The target is 2-amino-4-hydroxy-6-hydroxymethyldihydropteridine pyrophosphokinase from Alphaproteobacteria.

Target sequence: MSNQIIIGIGGNINSEDGTHPVKICNKAICSLQQYSIKVKKQSKWYNSEAIPKSDQPNFFNCVVIAKTKLNENDVLETLHKIEEKFGRTRDKINDPRSIDLDLIDYSNKVCKNNKLIIPHPRAHLRKFVMGPLAEINPDWMHPILKVNVLDILKKLDKQKLEEASI

Starting minibinder: QLDLKEDVLLNVIILDDDDDDESILYVEKDDGKTYYKAIFKGEEALVEETSKEKYKVIKSLNQ

In silico complex, binder last:
Amino acid sequence: MSNQIIIGIGGNINSEDGTHPVKICNKAICSLQQYSIKVKKQSKWYNSEAIPKSDQPNFFNCVVIAKTKLNENDVLETLHKIEEKFGRTRDKINDPRSIDLDLIDYSNKVCKNNKLIIPHPRAHLRKFVMGPLAEINPDWMHPILKVNVLDILKKLDKQKLEEASI
Amino acid sequence: QLDLKEDVLLNVIILDDDDDDESILYVEKDDGKTYYKAIFKGEEALVEETSKEKYKVIKSLNQ
Repeated sequence: MSNQIIIGIGGNINSEDGTHPVKICNKAICSLQQYSIKVKKQSKWYNSEAIPKSDQPNFFNCVVIAKTKLNENDVLETLHKIEEKFGRTRDKINDPRSIDLDLIDYSNKVCKNNKLIIPHPRAHLRKFVMGPLAEINPDWMHPILKVNVLDILKKLDKQKLEEASI
Repeated sequence: QLDLKEDVLLNVIILDDDDDDESILYVEKDDGKTYYKAIFKGEEALVEETSKEKYKVIKSLNQ
């Protein structure tokens, strides 16, 4: 039995050798397939506004829809393992981040325990998640809010998000 | 040969199909010259080199 999941993917800073964060995220996307997470759709890459205006090109986000037989906890552990693998391949010269893999949704379920909160507790507040999600799944309904992703996105007009050039 | 742990990937295109246990990727390495088709099914992967021309067709159809 396969579950549909939604994963937010982000990369914010070049590695120490100058490797673009999207290239690192592409490795992570390919890695998912090896860990029983079969990606079926991927959004375009988007730039989101960085905290300091001078780093705007460093924040890149996409969303993927995947199928998996893994349960919720195993998905989360898998995402953490991939983050660690690709986070450790770069020098930590200035406390930057590597990649982020966030579990946004798992089969439209609601689950909360000490390790895991599904759906992601802040995804509906983040245009860099809701925008790309709406691109590839405009019919998505938030399982707690009972609101369609397009209506959620309307509430996020103040956040800047634009398709990345890559 | 594509090494998902070591190779740096410039672009990845994911093909949506109806098989939940399968994913199909077209991959461009960062050298801008090497392209692969990778099919992941269950615990197995089949990776074969493909052409730049085929990759570009897939890319245009998938936009």

All structures and binding outcomes here are computed predictions, and none has been measured.

## Trial 1: Positions 4 and 5

With phenylalanine in place of the binder's Leu4 and aspartate in place of Lys5, the predicted grip on the target loosens sharply. In the starting loop, Leu4 rests against the target's helical Cys30 and Gln34, while Lys5 forms a backbone hydrogen bond with target Lys27. The variant has no reliable placement, and the two effects cannot be separated.

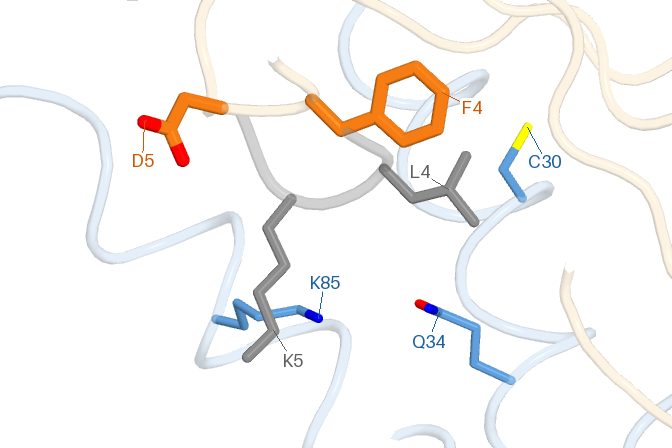
Phe4 and Asp5, overlaid on the earlier pose near target Cys30, Gln34 and Lys85, with old side chains gray, new ones orange and target residues blue. Throughout, dashed lines are the polar contacts of just the one model drawn; a bond that most other predictions lack is treated as absent in the text.

## Trial 2: Positions 11 and 16

For the binder carrying arginine in place of Asn11 and glutamate in place of Asp16, modelled association is favored over the parent sequence. Arg11, on the first strand, only grazes target Asn26 and Ile166. Loop residue Asp16 lies against target Lys40 and Lys41, whereas Glu16 forms a salt bridge with Lys41. Its longer reach may help, although neither substitution is tested alone. Both are carried forward.

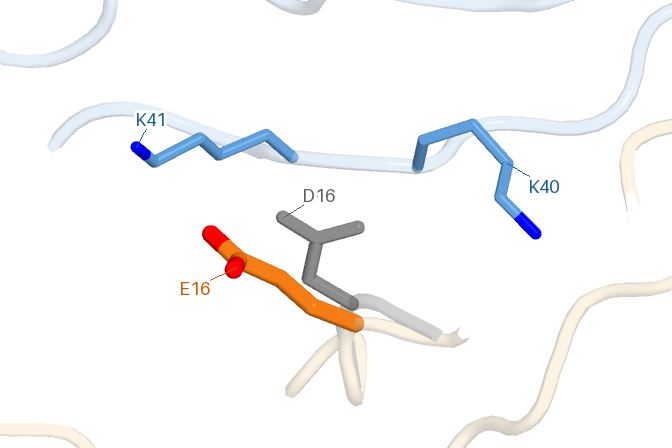
Glutamate in place of Asp16, beside target Lys40 and Lys41.

## Trial 3: Position 40

Predicted affinity with tyrosine in place of Phe40 stands far below that of the parent sequence. From the binder's third strand, Phe40 meets target Gln33, Gln34 and Lys38. Adding a hydroxyl leaves the binding mode uncertain, perhaps because the site offers it neither room nor a hydrogen-bond partner.

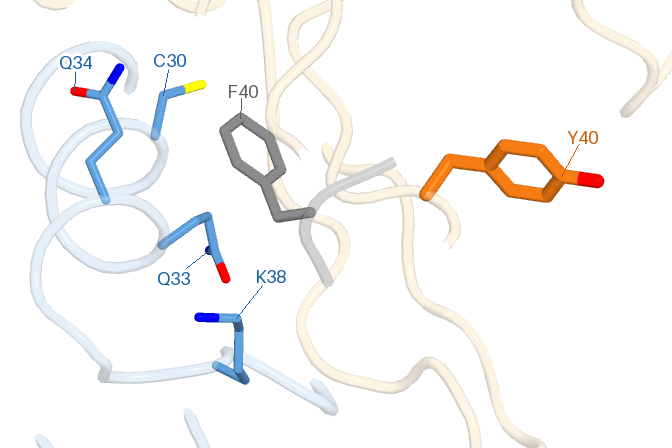
Tyr40, overlaid on the earlier pose near target Gln33, Gln34 and Lys38.

## Trial 4: Position 9

Glutamate in place of Leu9 greatly weakens the computed grip. This loop leucine lies across target Asn26, Lys27 and Cys30, and its backbone hydrogen-bonds to Asn26. The variant finds no dependable orientation. Despite the nearby lysine, a carboxylate seems a poor replacement for nonpolar cover over the helix.

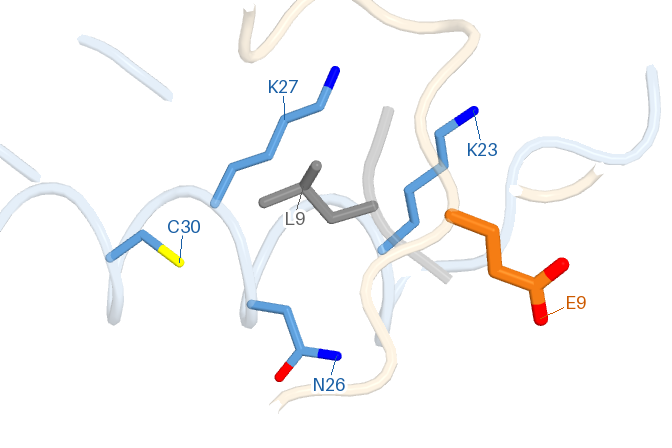
Glutamate in place of Leu9, near target Lys23, Asn26, Lys27 and Cys30.

## Trial 5: Position 6

With lysine in place of Glu6, predicted association is strongly favored over the parent sequence. Neither side chain makes lasting contact with the target from this loop position, so the contacts do not explain the gain. Lys6 is carried forward.

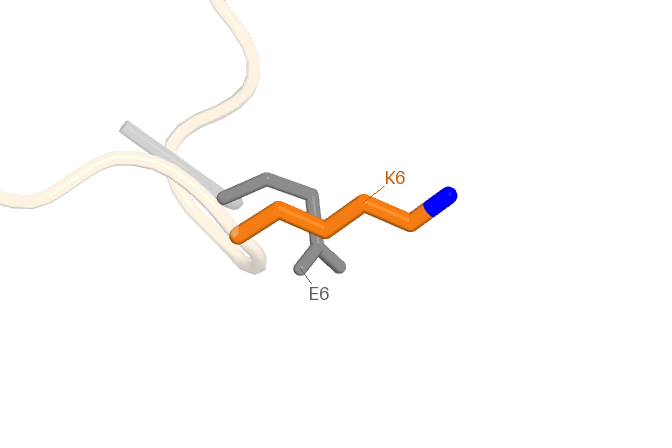
Lysine in place of Glu6, with no target residue close enough to show.

## Trial 6: Positions 15 and 20

Expected affinity with arginine in place of both Leu15 and Asp20 falls far below that of the parent sequence. In this loop, Leu15 merely brushes target Lys40, but Asp20 touches target Ser2 and forms a salt bridge with Lys67. The variant cannot be placed with confidence. Repulsion from the lysines is plausible, though either arginine could be responsible.

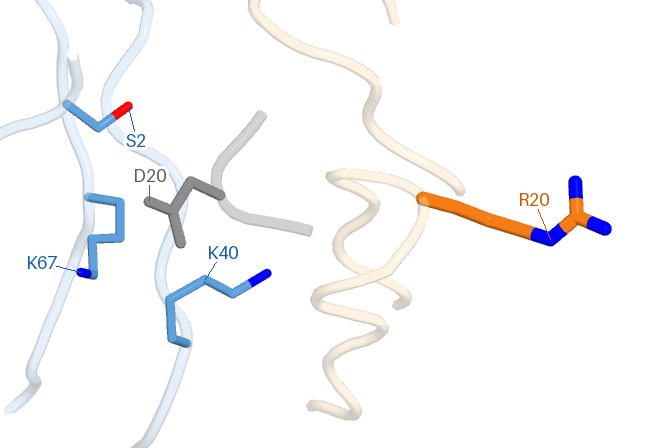
Arg20, overlaid on the earlier pose near target Ser2, Lys40 and Lys67.

## Trial 7: Positions 12 and 22

With alanine in place of Val12 and aspartate in place of Glu22, the modelled grip loosens markedly. Val12, on the first strand, sits against target Asn26 and Cys30, and Glu22, on the second, has a backbone hydrogen bond with target Lys40. No clear binding mode remains. Both side chains become shorter, which may cost packing or local support, but their shares are unknown.

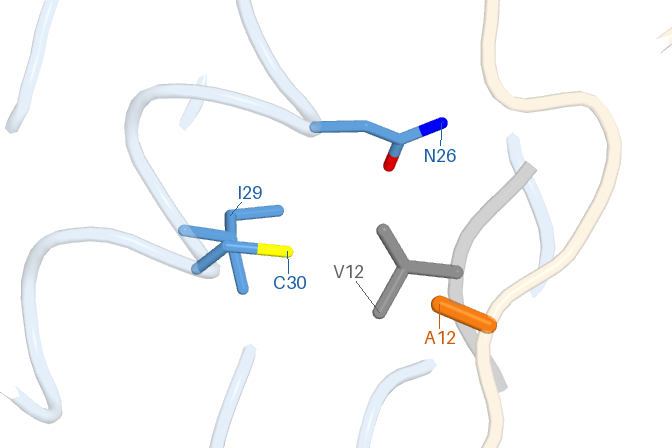
Alanine in place of Val12, near target Asn26, Ile29 and Cys30.

## Trial 8: Positions 16 and 40

For the binder with tryptophan in place of Glu16 and asparagine in place of Phe40, computed association is heavily disfavored. Tryptophan cannot keep the salt bridge to target Lys41, and asparagine lacks the ring that lies against target Gln33 and Lys38. Either loss might account for the variant's uncertain placement.

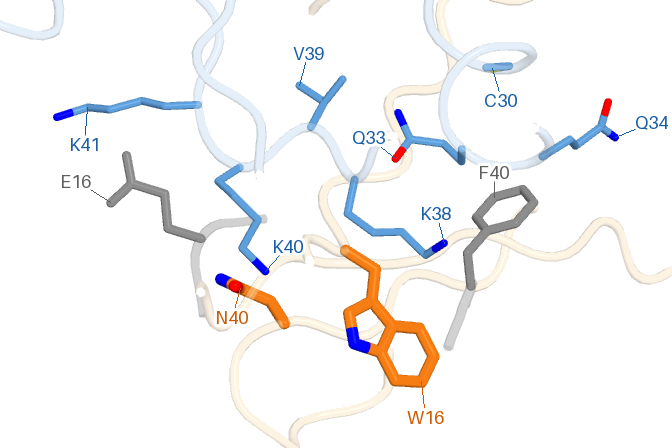
Trp16 and Asn40, overlaid on the earlier pose near target Gln33, Lys38, Lys40 and Lys41.

## Trial 9: Position 7

Predicted affinity with glutamate in place of Asp7 stands well below that of the parent sequence. Asp7 has a backbone hydrogen bond with target Lys27, which Glu7 scarcely reaches. Binder Leu4 also loses its hydrogen bond to Lys27 and its contact with Ser31, and Leu9 loses packing against Asn26. Binder Lys5 gains a hydrogen bond to target Gln34 but approaches the like charge of Lys85. One extra methylene appears to unsettle the whole loop.

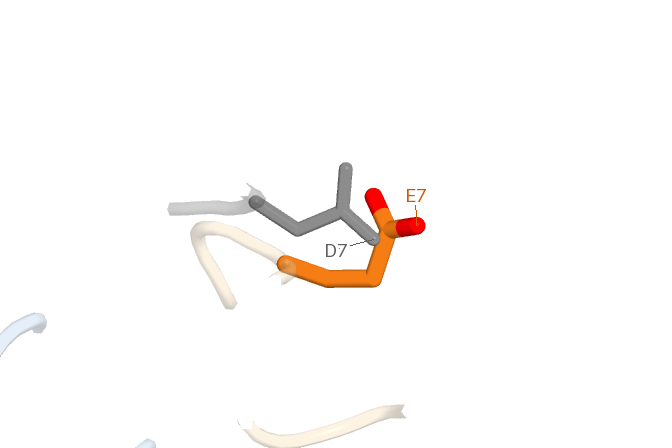
Glutamate in place of Asp7, with no target residue close enough to show.

## Trial 10: Positions 4 and 25

Alanine in place of Leu4, together with valine in place of Leu25, loosens the expected grip considerably. Both leucines touch target Cys30, with Leu4 also reaching Ser31 and Leu25, from the second strand, reaching Gln33. The variant lacks a convincing placement. Smaller side chains probably leave this patch underfilled, although neither is isolated.

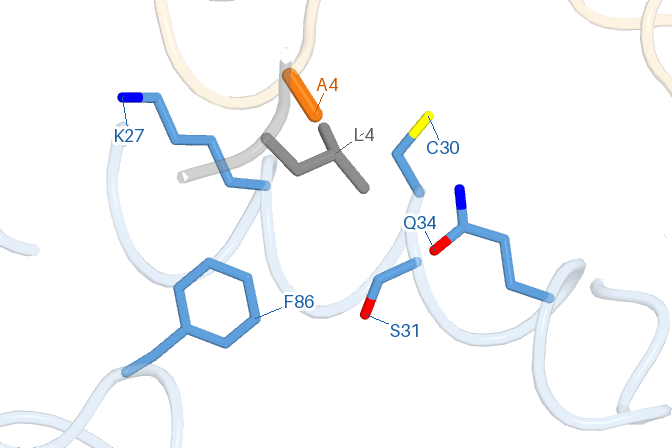
Alanine in place of Leu4, near target Cys30, Ser31 and Gln34.

## Trial 11: Position 4

With methionine in place of Leu4, modelled association is disfavored relative to the parent sequence. Methionine keeps the contact with target Cys30 but loses Ser31, and the backbone hydrogen bond to target Lys27 passes to binder Lys5. Leucine's branched shape apparently matters beyond its hydrophobicity.

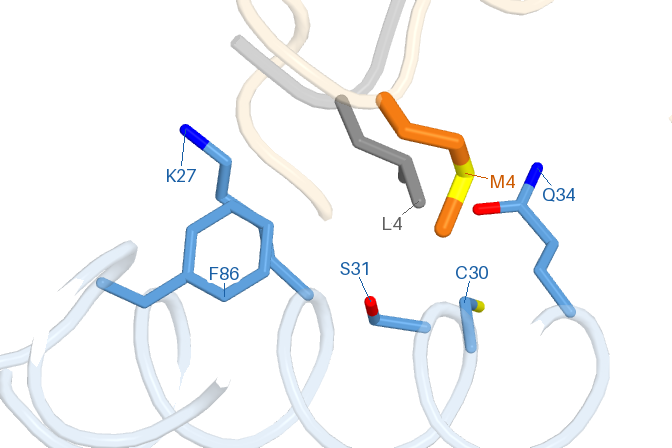
Methionine in place of Leu4, near target Lys27, Cys30 and Ser31.

## Trial 12: Position 12

Computed affinity with proline in place of Val12 lies far below that of the parent sequence. Valine's contacts with target Asn26 and Cys30 give way to an ill-defined complex. Proline lacks an amide hydrogen and, like alanine, suits a strand less well than valine, so a distorted backbone may contribute.

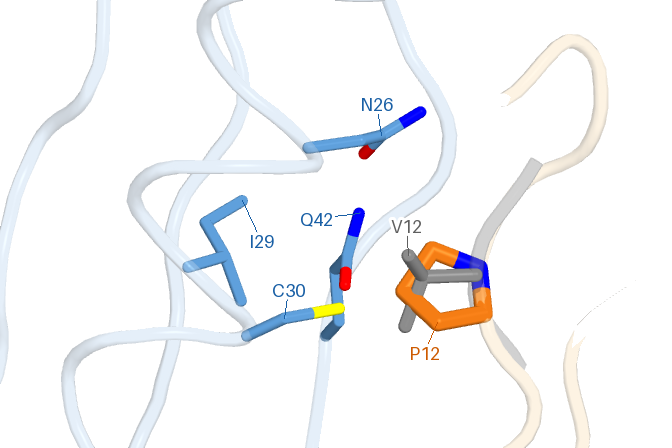
Proline in place of Val12, near target Asn26, Ile29 and Cys30.

## Trial 13: Position 9

Phenylalanine in place of Leu9 loosens the predicted grip. Phe9 keeps the backbone hydrogen bond to target Asn26 and the packing against Asn26 and Lys27, and it reaches Cys30 too. Binder Leu4, however, shifts to target Gln34, giving up Cys30, Ser31 and its hydrogen bond to Lys27. The larger ring seems to gain contact at its neighbor's expense.

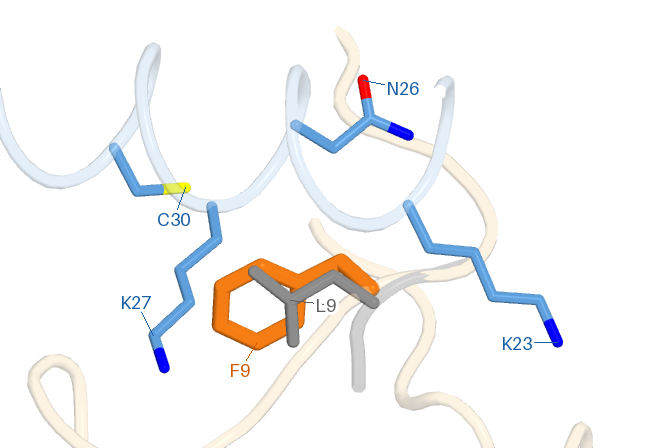
Phenylalanine in place of Leu9, near target Asn26, Lys27 and Cys30.

## Trial 14: Position 8

For the binder carrying tryptophan in place of Val8, expected association is less favorable than for the parent sequence. The loop valine touches only target Lys23, whereas tryptophan also spreads over Thr19, Ile24 and Lys27. Binder Leu4 meanwhile loses target Ser31, suggesting that the bulky indole disturbs the loop's seating.

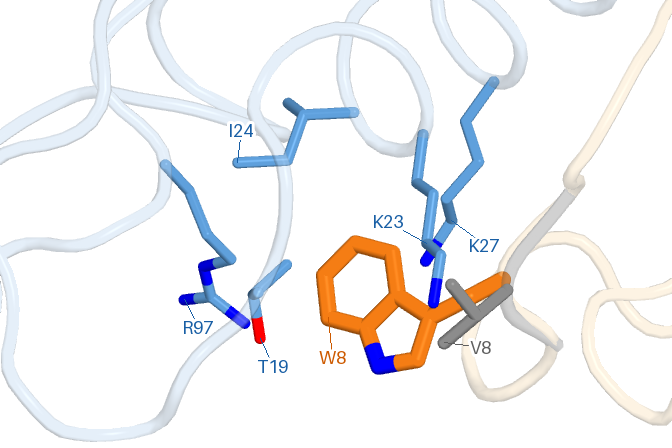
Tryptophan in place of Val8, near target Thr19, Lys23, Ile24 and Lys27.

## Trial 15: Position 9

Modelled affinity with glutamine in place of Leu9 stands far below that of the parent sequence. Leucine's fit against target Asn26 and Lys27 is replaced by no trustworthy arrangement. Since neutral glutamine fares poorly just as glutamate does, lost hydrophobic packing is a likelier cause than charge alone.

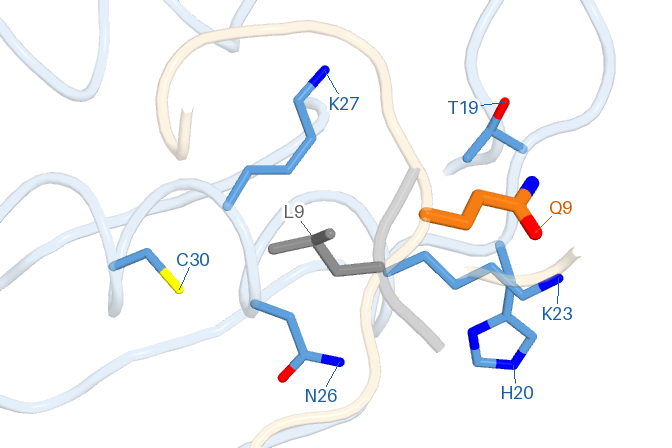
Gln9, overlaid on the earlier pose near target Asn26, Lys27 and Cys30.

## Trial 16: Position 5

With aspartate in place of Lys5, the computed grip tightens. Lys5 only skims target Lys27, whereas Asp5 forms a salt bridge with Lys85 on a target helix, a likely source of the gain. This casts suspicion on Phe4 in the first trial, although the parent sequence has since changed. Asp5 is carried forward.

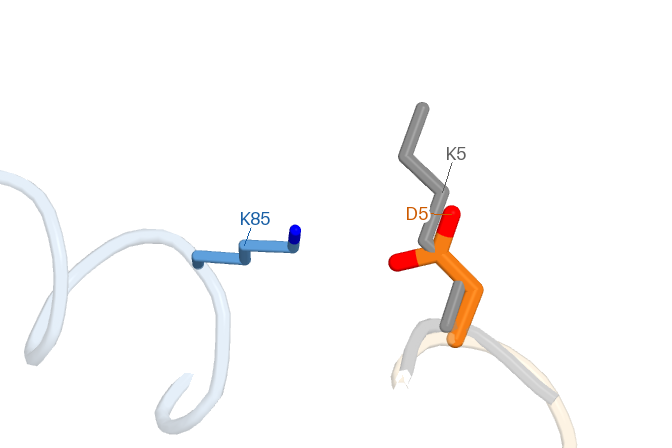
Aspartate in place of Lys5, beside target Lys85.

## Trial 17: Positions 22 and 25

With aspartate in place of Glu22 and glutamine in place of Leu25, predicted association is strongly disfavored. The parent's second strand offers a backbone hydrogen bond to target Lys40 and a leucine against Cys30 and Gln33, while the variant has no assured position. A polar amide may suit that patch poorly, but Asp22, present in an earlier large loss, is also suspect.

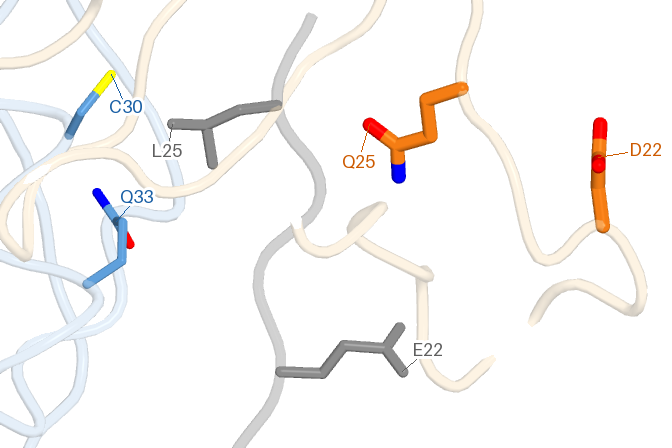
The variant with Asp22 and Gln25, overlaid on the earlier pose near target Cys30 and Gln33.

## Trial 18: Position 8

Expected affinity with leucine in place of Val8 is about level with that of the parent sequence. Leu8 keeps target Lys23 and adds Thr19, and binder Leu9 gains Cys30. The position seems to tolerate modest growth without benefiting from it, and valine stays.

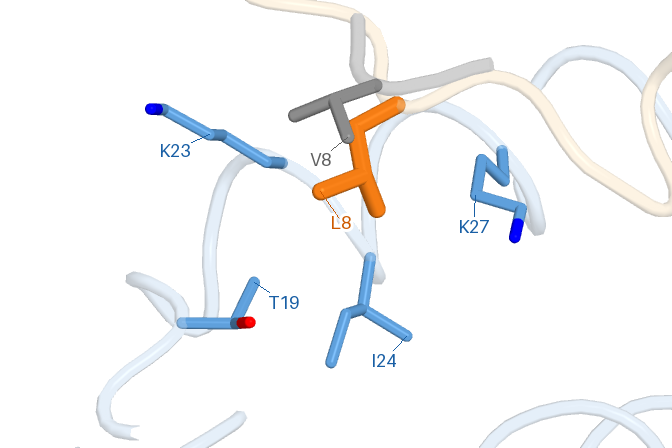
Leucine in place of Val8, near target Thr19 and Lys23.

## The resulting binder

The best design carries Asp5, Lys6, Arg11 and Glu16, and is predicted to bind far better than the starting minibinder.

Final sequence: QLDLDKDVLLRVIILEDDDDDESILYVEKDDGKTYYKAIFKGEEALVEETSKEKYKVIKSLNQ

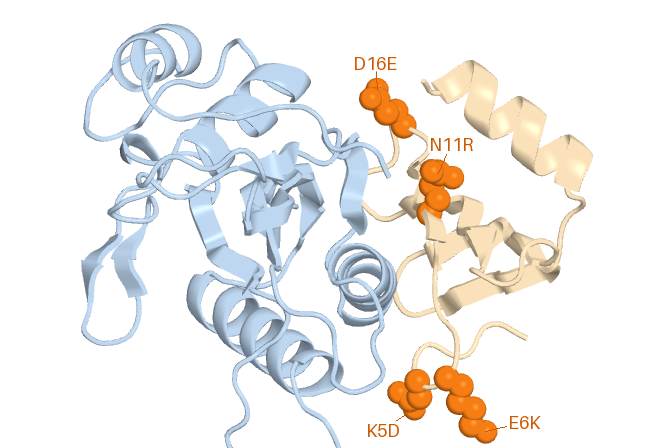
The final complex, with the target pale blue, the binder pale orange and the substituted side chains as orange spheres.

The predictions favor closely fitted nonpolar side chains along the target helix from Asn26 to Gln33: binder Leu4, Leu9, Val12 and Leu25, with Phe40 against target Gln33 and Lys38. Backbone hydrogen bonds tie binder Leu4 and Asp7 to target Lys27, Leu9 and Leu10 to Asn26, Asp19 and Glu22 to Lys40, and Gly42 to Lys38.

Around this core, the models favor acidic partners for the target's lysines. Binder Asp5 pairs with Lys85, Asp17 with Lys40, Asp20 with Lys67 and Asp30 with Lys23, while Glu16 lies against Lys41. Binder Arg11 hydrogen-bonds to the backbone of target Ile166, and Lys6 is favored for reasons the contacts do not reveal.

The predictions argue against polar side chains at binder position 9, large rings at 8 or 9, methionine at 4, glutamate at 7, proline at 12 and tyrosine at 40. Substitutions that shrink the core leucines or reverse the charge of Asp20 also look unfavorable, though these appear only in pairs. Preserving the fit of the N-terminal loop appears to count for more than enlarging its contact surface.